Q: What chemical problem does this site pose for a binder?

A: The target, a GNAT-family acetyltransferase from Eubacteriales, presents strands that mix polar and nonpolar residues beside a loop rich in aromatic rings. A binder has to cover the greasy surfaces while accommodating polar groups that would otherwise face water. All structures and binding effects here are computed estimates, untested by experiment.

Q: The target sequence is: MVAYYLDNRKIVGYYSLLLQEDNQCELNNLSVLPDYRHNNIGTALLNDAFIRAKNMGCVKINIGIVEENKILRKWYEDNGFTHTGIKKYDFFPFTCGYMEKPLQSKF

The starting binder, a nanobody, is: QLQLVESGGGLVQAGGSLRLSCTASGSGYDMGWFRQGPGKEREFVAVIIAADGRAYYVDSVKGRFTISRDNAKNTLYLQMNSLKSEDTAVYYCAAFGLFRGDEYYWGKGTRVTVSS

Predicted complex (target, then binder):
């Protein structure tokens, strides 16, 4: 599924979720247009993704990152993600990093 | 099922330019270009990572090729400038997730031939 953030009928950000096995979700393509960054739109999209993932029955949300992008990694860490590993595909000039965040109802 | 349709390949003289396009039937994937030259294995050319907002290139095309994406149209582009005979290949559009290992969607390819 895909969600969009609109500003005056213009798409300025979006994300997608893919349901995985074992009650997990993969967050893909969370992106905000450059001119709209630093307005908390990324955080709003991310929080919406947490709510939608919970409503889909997911207990964990997973992401892939470019490991060398330390700013993006820090941003995800500040939003409750933990780095869990890396994978180097021989054909990419970058390393894939993996992060996850538990999604749980406390009760 | 995701479908990828490439266009824009052709015959061009060395030093020339071409622009490749790839239209995807869906969204939610990172996208890139690979190529396979005669008698060679398929090699990475370029990728855009949407969450990163960055493009990544194989060293041999840096400064000559530019990858871009129109997310509203689900269309990926490759602008190829200063073409060399070594760039002769079938160019494949690819869609993938960084987690999904070897699970890629591939187009049928578009042929680029660079003549001396």
């Amino acid at each position: 599924m895909v969600a969009y953030y609109l500003d005056n009928r213009k798409i300025v950000g979006y994300y997608s979720l893919l349901l995985q096995e074992d009650n997990q979700c993969e967050l893909n393509n969370l992106s905000v247009l450059p001119d709209y960054r630093h307005n908390n739109i990324g955080t709003a999209l991310l929080n919406d993704a947490f709510i939608r993932a919970k409503n889909m029955g997911c207990v964990k949300i997973n992401i892939g990152i470019v490991e060398e992008n330390k700013i993006l990694r820090k941003w995800y860490e500040d939003n409750g993600f933990t780095h869990t590993g890396i994978k180097k595909y021989d054909f990419f000039p970058f390393t894939c990093g993996y992060m996850e965040k538990p999604l749980q109802s406390k009760f | 099922q995701l479908q990828l349709v490439e266009s824009g390949g052709g015959l061009v003289q060395a030093g020339g330019s071409l622009r490749l396009s790839c239209t995807a039937s869906g969204s939610g994937y990172d996208m890139g270009w690979f190529r396979q030259g005669p008698g060679k294995e398929r090699e990475f050319v370029a990728v855009i990572i949407a969450a990163d907002g960055r493009a990544y290139y194989v060293d041999s095309v840096k400064g000559r090729f530019t990858i871009s994406r129109d997310n509203a149209k689900n269309t990926l582009y490759l602008q190829m400038n200063s073409l060399k005979s070594e760039d002769t290949a079938v160019y494949y559009c690819a869609a993938f997730g960084l987690f999904r290992g070897d699970e890629y969607y591939w187009g049928k390819g578009t042929r680029v031939t660079v003549s001396s």

With each chain numbered sequentially, without an antibody scheme, how do they meet?

A: Binder Phe34, Phe44, Val47, Phe96 and Tyr104 gather around the target loop from Phe91 to Phe94. Binder Leu98 and Phe99 lie against the strands, and binder Asp52 hydrogen-bonds to target Asn69.

Q: Does the I49T and L98N variant show enhanced predicted affinity over the starting design?

A: No, it is greatly diminished. Binder Ile49 originally rests on target Val66 and Phe94, and binder Leu98 on target Gly64, Ile65 and Cys96. The variant has no reliable modeled placement, so its contacts are unknown. Losing nonpolar surface is a plausible cause, though neither mutation can be singled out. The start remains the working design.

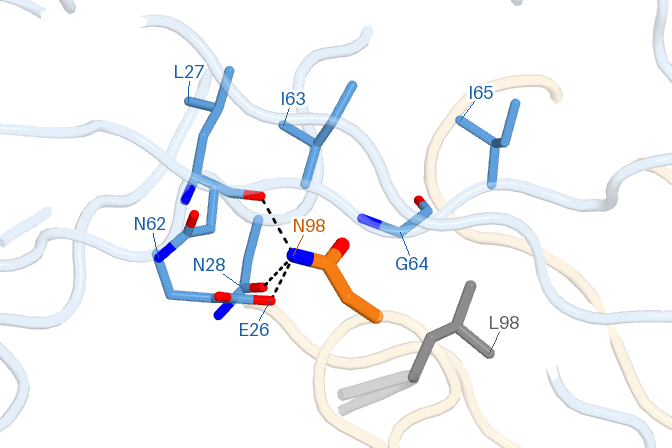
L98N is shown near target Asn62, Gly64 and Ile65, with the old side chain gray, the new one orange and target residues blue. The close-ups each come from a single predicted structure, whose polar contacts are dashed; only those that persist from model to model count as bonds in the text.

Q: Does G97T weaken the interaction between binder and target?

A: No, the predicted interaction tightens. Binder Gly97 has no steady contact, whereas threonine lies against target strand residues Glu26 and Asn28 and hydrogen-bonds to Glu26. A small hydroxyl-bearing side chain seems to suit this polar patch. Binder Arg100 also gains a hydrogen bond to target Gln20, although binder Leu98 loses its backbone bond to target Tyr98. G97T joins the working design.

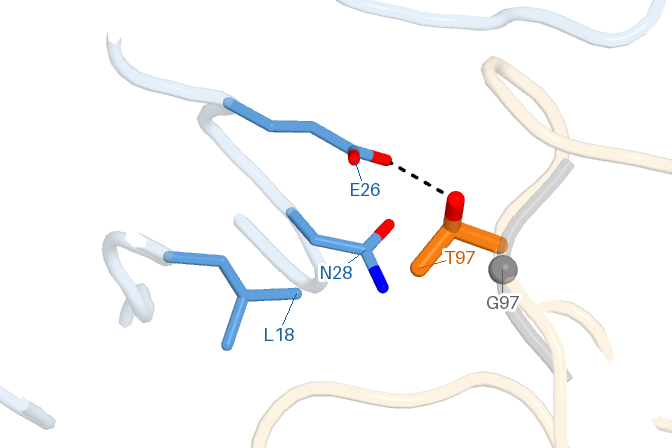
G97T is shown with target Leu18, Glu26 and Asn28.

Q: True or false: relative to the working design, F99Y would favor binding.

A: False; predicted binding is essentially unaffected. Either ring touches target Glu26, Asn62, Ile63 and Tyr98. Tyrosine also reaches target Gln20, but binder Arg100 loses its hydrogen bond there, perhaps an even trade. The binder keeps Phe99.

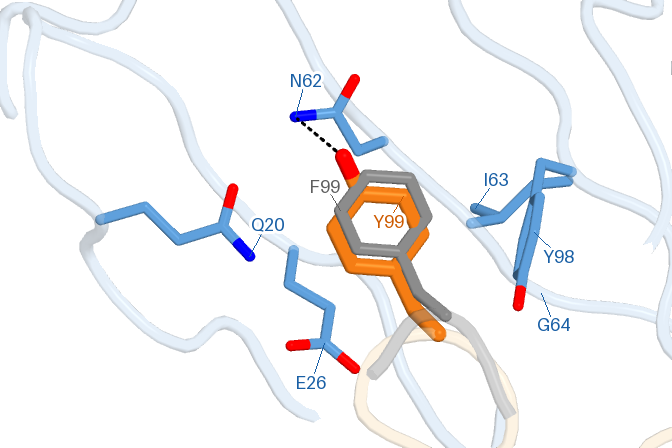
F99Y is shown with target Gln20, Glu26, Asn62 and Tyr98.

Q: Would G101P with Y104F be expected to raise or lower binding relative to the working design?

A: Raise it, most likely. Binder Gly101 only grazes the aromatic loop, while proline settles against target Tyr89 and Cys96 and may stiffen its own loop. Binder Phe104 keeps the tyrosine's contact with target Phe91 and adds Phe92. Both offer nonpolar surface to aromatic neighbors, and this design cannot divide the credit. Both are carried forward.

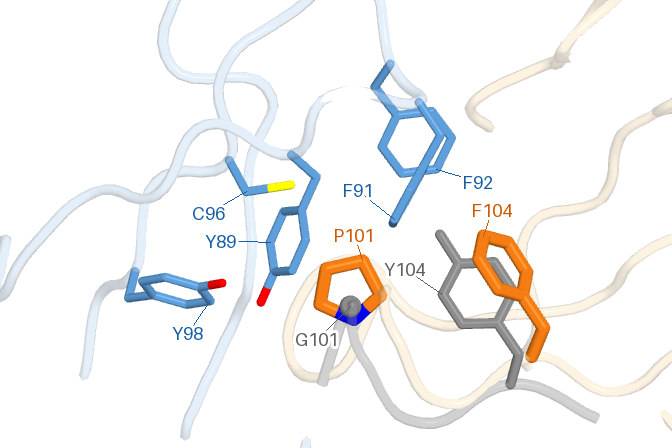
G101P and Y104F are shown with target Tyr89, Phe91, Phe92 and Cys96.

Q: Does the A51S variant show enhanced affinity over the working design?

A: No, predicted affinity is comparable. Alanine and serine both merely brush target Leu30 and Leu72, so the added hydroxyl apparently finds little to engage. The binder keeps Ala51.

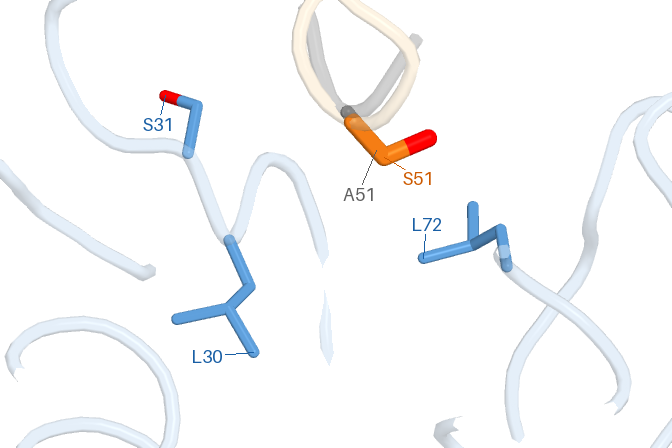
A51S is shown with target Leu30, Ser31 and Leu72.

Q: Does L98T weaken the interaction?

A: Yes, it weakens the modeled interaction. Binder Leu98 spans target Gly64, Ile65 and Phe94, while the shorter threonine touches only the loop's Phe92 and Phe94. Binder Phe99 takes over the vacated strand surface, and binder Thr97 loses its hydrogen bond to target Glu26. Leucine's reach may keep its neighbors in place, and it stays.

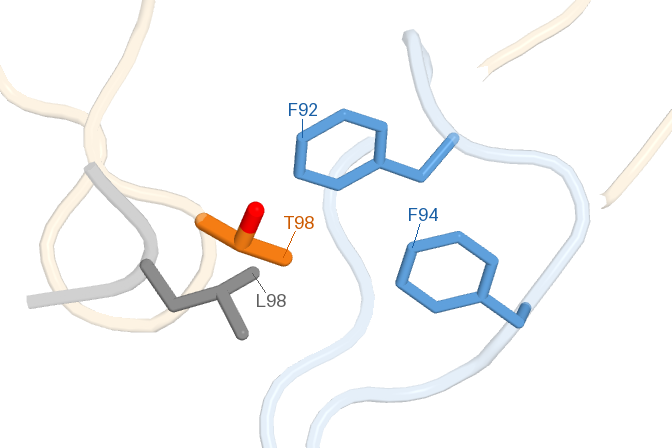
L98T is shown with target Phe92 and Phe94, with the old binder laid onto the new pose.

Q: True or false: relative to the working design, Y56L with F96Y would favor binding.

A: False; the pair is predicted to disfavor binding and is dropped. Binder position 56 still touches target Pro93 and Phe94, and binder position 96 still touches target Phe92, so the direct contacts explain little. Elsewhere, binder Phe44 loses target Phe92, and binder Asp52 no longer rests against target Val66 and Asn69. Either mutation could be responsible.

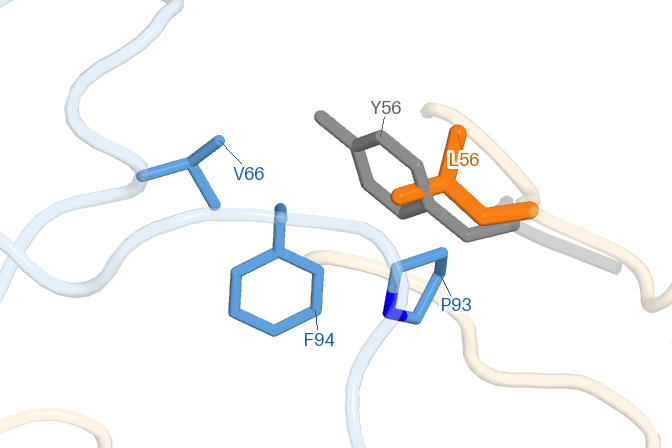
Y56L is shown with target Val66, Pro93 and Phe94.

Q: Would A50K with A51V be expected to raise or lower binding?

A: Lower it, most likely. Binder Ala50 touches target Asn29; lysine extends to Tyr14 and Ser31 as well, while valine makes firmer contact with Leu72 in a target helix. However, neighboring binder Asp52 loses target Val66 and its hydrogen bond to Asn69. The added bulk may displace this binder loop, and both alanines stay.

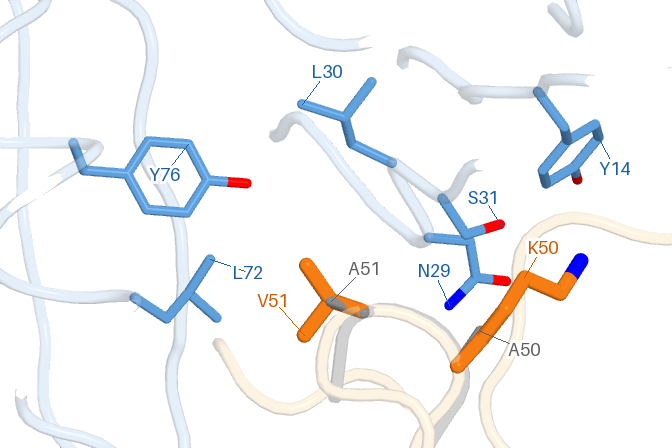
A50K and A51V are shown with target Tyr14, Asn29, Ser31 and Leu72.

Q: Does the D30E variant show enhanced affinity over the working design?

A: Yes, predicted affinity is enhanced, though the contacts do not readily say why. Binder Asp30 hydrogen-bonds to target Asn29, which the longer glutamate hardly touches. Binder Leu98 gains target Val66, while binder Asp52 loses some packing. The same charge on a longer arm might let the binder seat differently. D30E enters the working design.

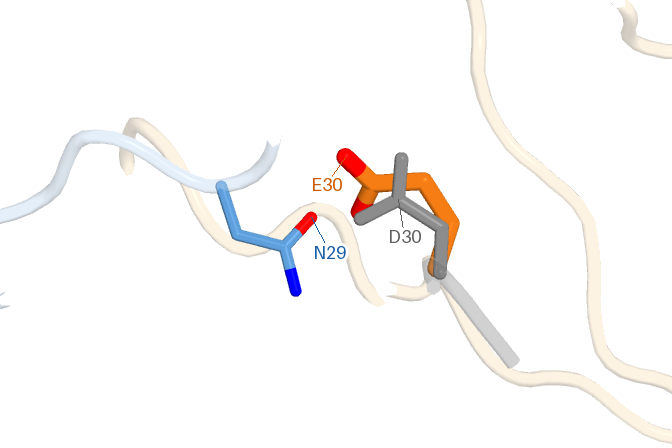
D30E is shown with target Asn29.

Q: Does P101E weaken the interaction?

A: Yes, it sharply weakens the predicted interaction. Glutamate hydrogen-bonds to target Tyr89 but gives up proline's contact with target Cys96. Binder Ile49, Leu98 and Arg100 also lose their links to target Phe94, Val66 and Gln20, respectively. A flexible, charged side chain probably fits this largely nonpolar spot poorly, so proline remains.

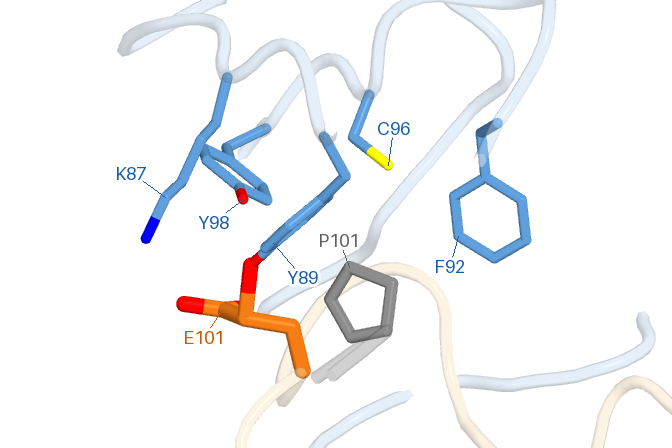
P101E is shown with target Lys87, Tyr89, Phe92 and Cys96.

Q: True or false: relative to the working design, S27N would favor binding.

A: False; computed binding is about the same. Both small polar residues only skim target Val2, Tyr4 and Ser16, which suggests a position on the rim of the interface. The binder keeps Ser27.

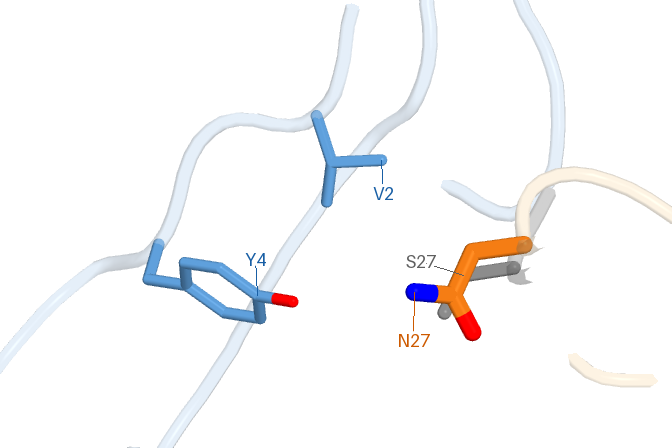
S27N is shown with target Val2 and Tyr4.

Q: Would G28T with A50Y be expected to raise or lower binding?

A: Lower it, most likely, and by a lot. Threonine presses on target Asn29, which binder Gly28 only grazes, and tyrosine adds target Tyr14 to alanine's contact with Asn29. Meanwhile, binder Arg100 loses its salt bridge to target Glu26, and binder Leu98 loses target Val66. Crowding around target Asn29 may shift the binder, but the mutations' shares are unclear. Neither is kept.

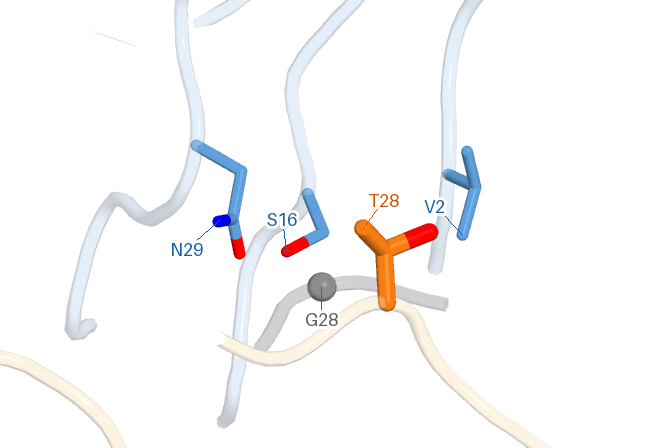
G28T is shown with target Val2, Ser16 and Asn29.

Q: Does G28S alone show enhanced affinity over the working design?

A: No, modeled affinity is diminished. Like glycine, serine makes only glancing contact with target Ser16, Asn28 and Asn29, yet binder Ile49 loses target Phe94 and binder Leu98 loses target Val66. Glycine may allow a backbone shape or close approach that side chains hinder, and it stays.

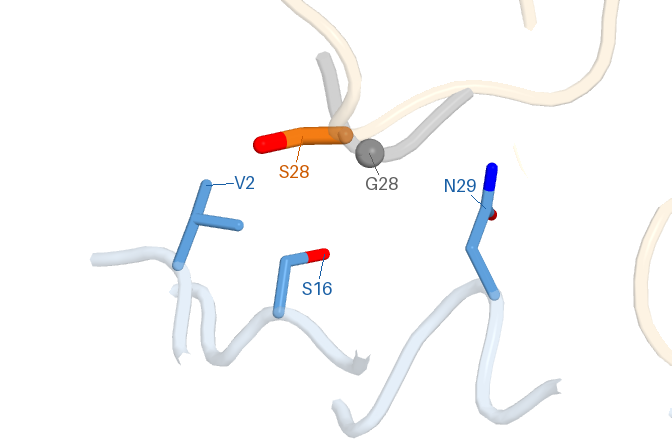
G28S is shown with target Val2, Ser16 and Asn29.

Q: Does A50N weaken the interaction?

A: Yes, the predicted interaction weakens. Asparagine replaces alanine's packing against target Asn29 with hydrogen bonds to Tyr14 and Asn29, but binder Asp52 loses its bond to target Asn69. New hydrogen bonds need not repay the cost of shedding water. Binder Ala50 stays, and a preference for small size would also fit the lysine and tyrosine designs.

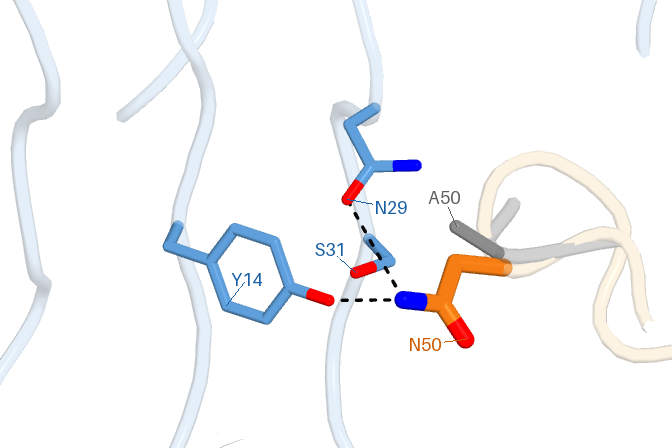
A50N is shown with target Tyr14, Asn29 and Ser31.

Q: True or false: relative to the working design, T97E would favor binding.

A: False; it is expected to disfavor binding. Glutamate still touches target Asn28, but puts a negative charge beside target Glu26, where threonine offers a hydrogen bond. Repulsion is the likely cost, and the binder keeps Thr97.

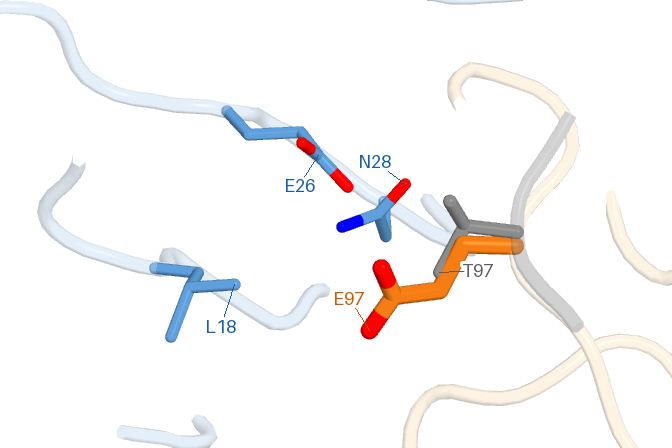
T97E is shown with target Leu18, Glu26 and Asn28.

Q: With binder Glu30 now present, would A51S be expected to raise or lower binding?

A: Neither; it would likely leave binding unchanged. Both residues lie at the edge of contact with target Leu30, Ser31, Arg37 and Leu72, and serine gains no firm partner. Alanine stays.

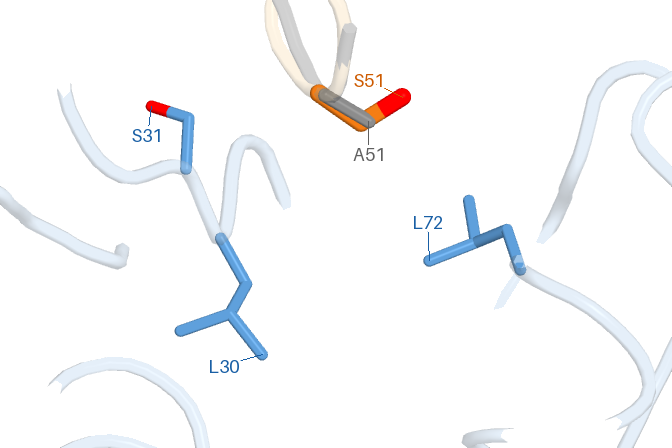
A51S is shown beside target Leu30, Ser31 and Leu72.

Q: Does the L98F variant show enhanced affinity over the working design?

A: No, predicted affinity is diminished. Phenylalanine keeps target Gly64, Ile65 and Val66, trades Phe94 for Cys96, and makes a backbone hydrogen bond to target Tyr98. However, binder Thr97 loses its bond to target Glu26 and its contact with Asn28, and binder Arg100 loses its bond to target Gln20. The ring seems to fit at its neighbors' expense, so leucine remains.

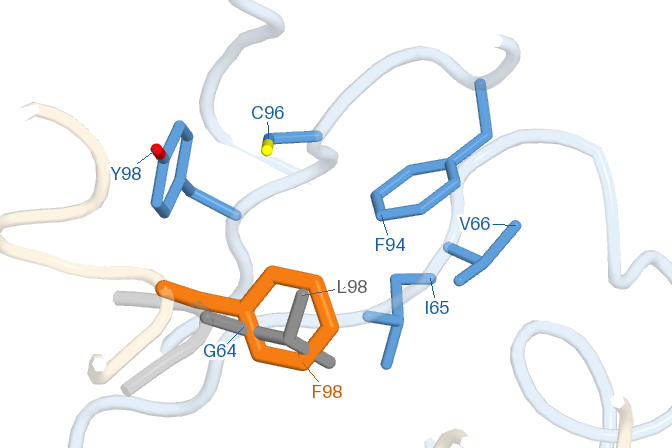
L98F is shown with target Gly64, Ile65, Val66, Phe94, Cys96 and Tyr98.

Q: Does A51S with P101G weaken the interaction?

A: Yes, it weakens the computed interaction. Binder Ser51 remains peripheral, while glycine exchanges proline's packing against target Tyr89 and Cys96 for faint contact with the aromatic loop. Binder Asp52 also loses its bond to target Asn69. Since A51S alone is neutral, removing proline is the probable cause. Neither mutation is kept.

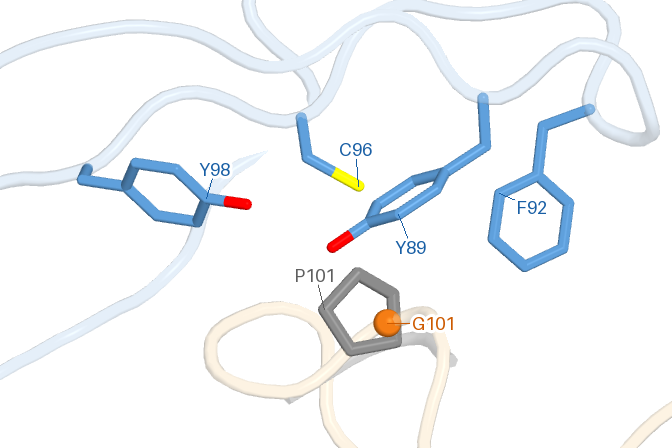
P101G is shown with target Tyr89, Phe92, Cys96 and Tyr98.

Q: Which design is best overall?

A: The one carrying D30E, G97T, G101P and Y104F. It is predicted to bind far better than the start, with a confidently modeled interface.

Its sequence is: QLQLVESGGGLVQAGGSLRLSCTASGSGYEMGWFRQGPGKEREFVAVIIAADGRAYYVDSVKGRFTISRDNAKNTLYLQMNSLKSEDTAVYYCAAFTLFRPDEFYWGKGTRVTVSS

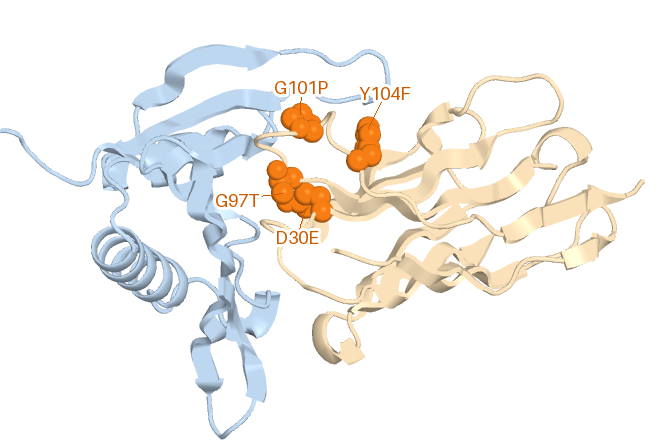
The final complex is shown with the target pale blue, the binder pale orange and side chains that differ from the start as orange spheres.

Q: What does this target want from a binder?

A: The predictions favor a closely fitted binder loop from positions 97 to 101. That means a small hydrogen-bonding threonine at 97 facing target Glu26, a medium-sized nonpolar leucine at 98 on the strands, an aromatic ring at 99, and proline at 101 against target Tyr89 and Cys96. Binder Arg100 pairs with target Glu26 and Gln20, though no design varies it.

They also favor nonpolar cover for the target's aromatic loop, supplied by binder Phe34, Phe44, Val47, Ile49, Tyr56, Phe96 and Phe104, whose individual contributions are unresolved. Near target Asn29, they prefer binder Gly28, Ala50 and Glu30, while binder positions 27 and 51 tolerate the modest swaps tried. They disfavor negative charge at binder 97 or 101, a shorter polar or bulkier residue at 98, and larger side chains at 28 or 50, even when these bring new contacts.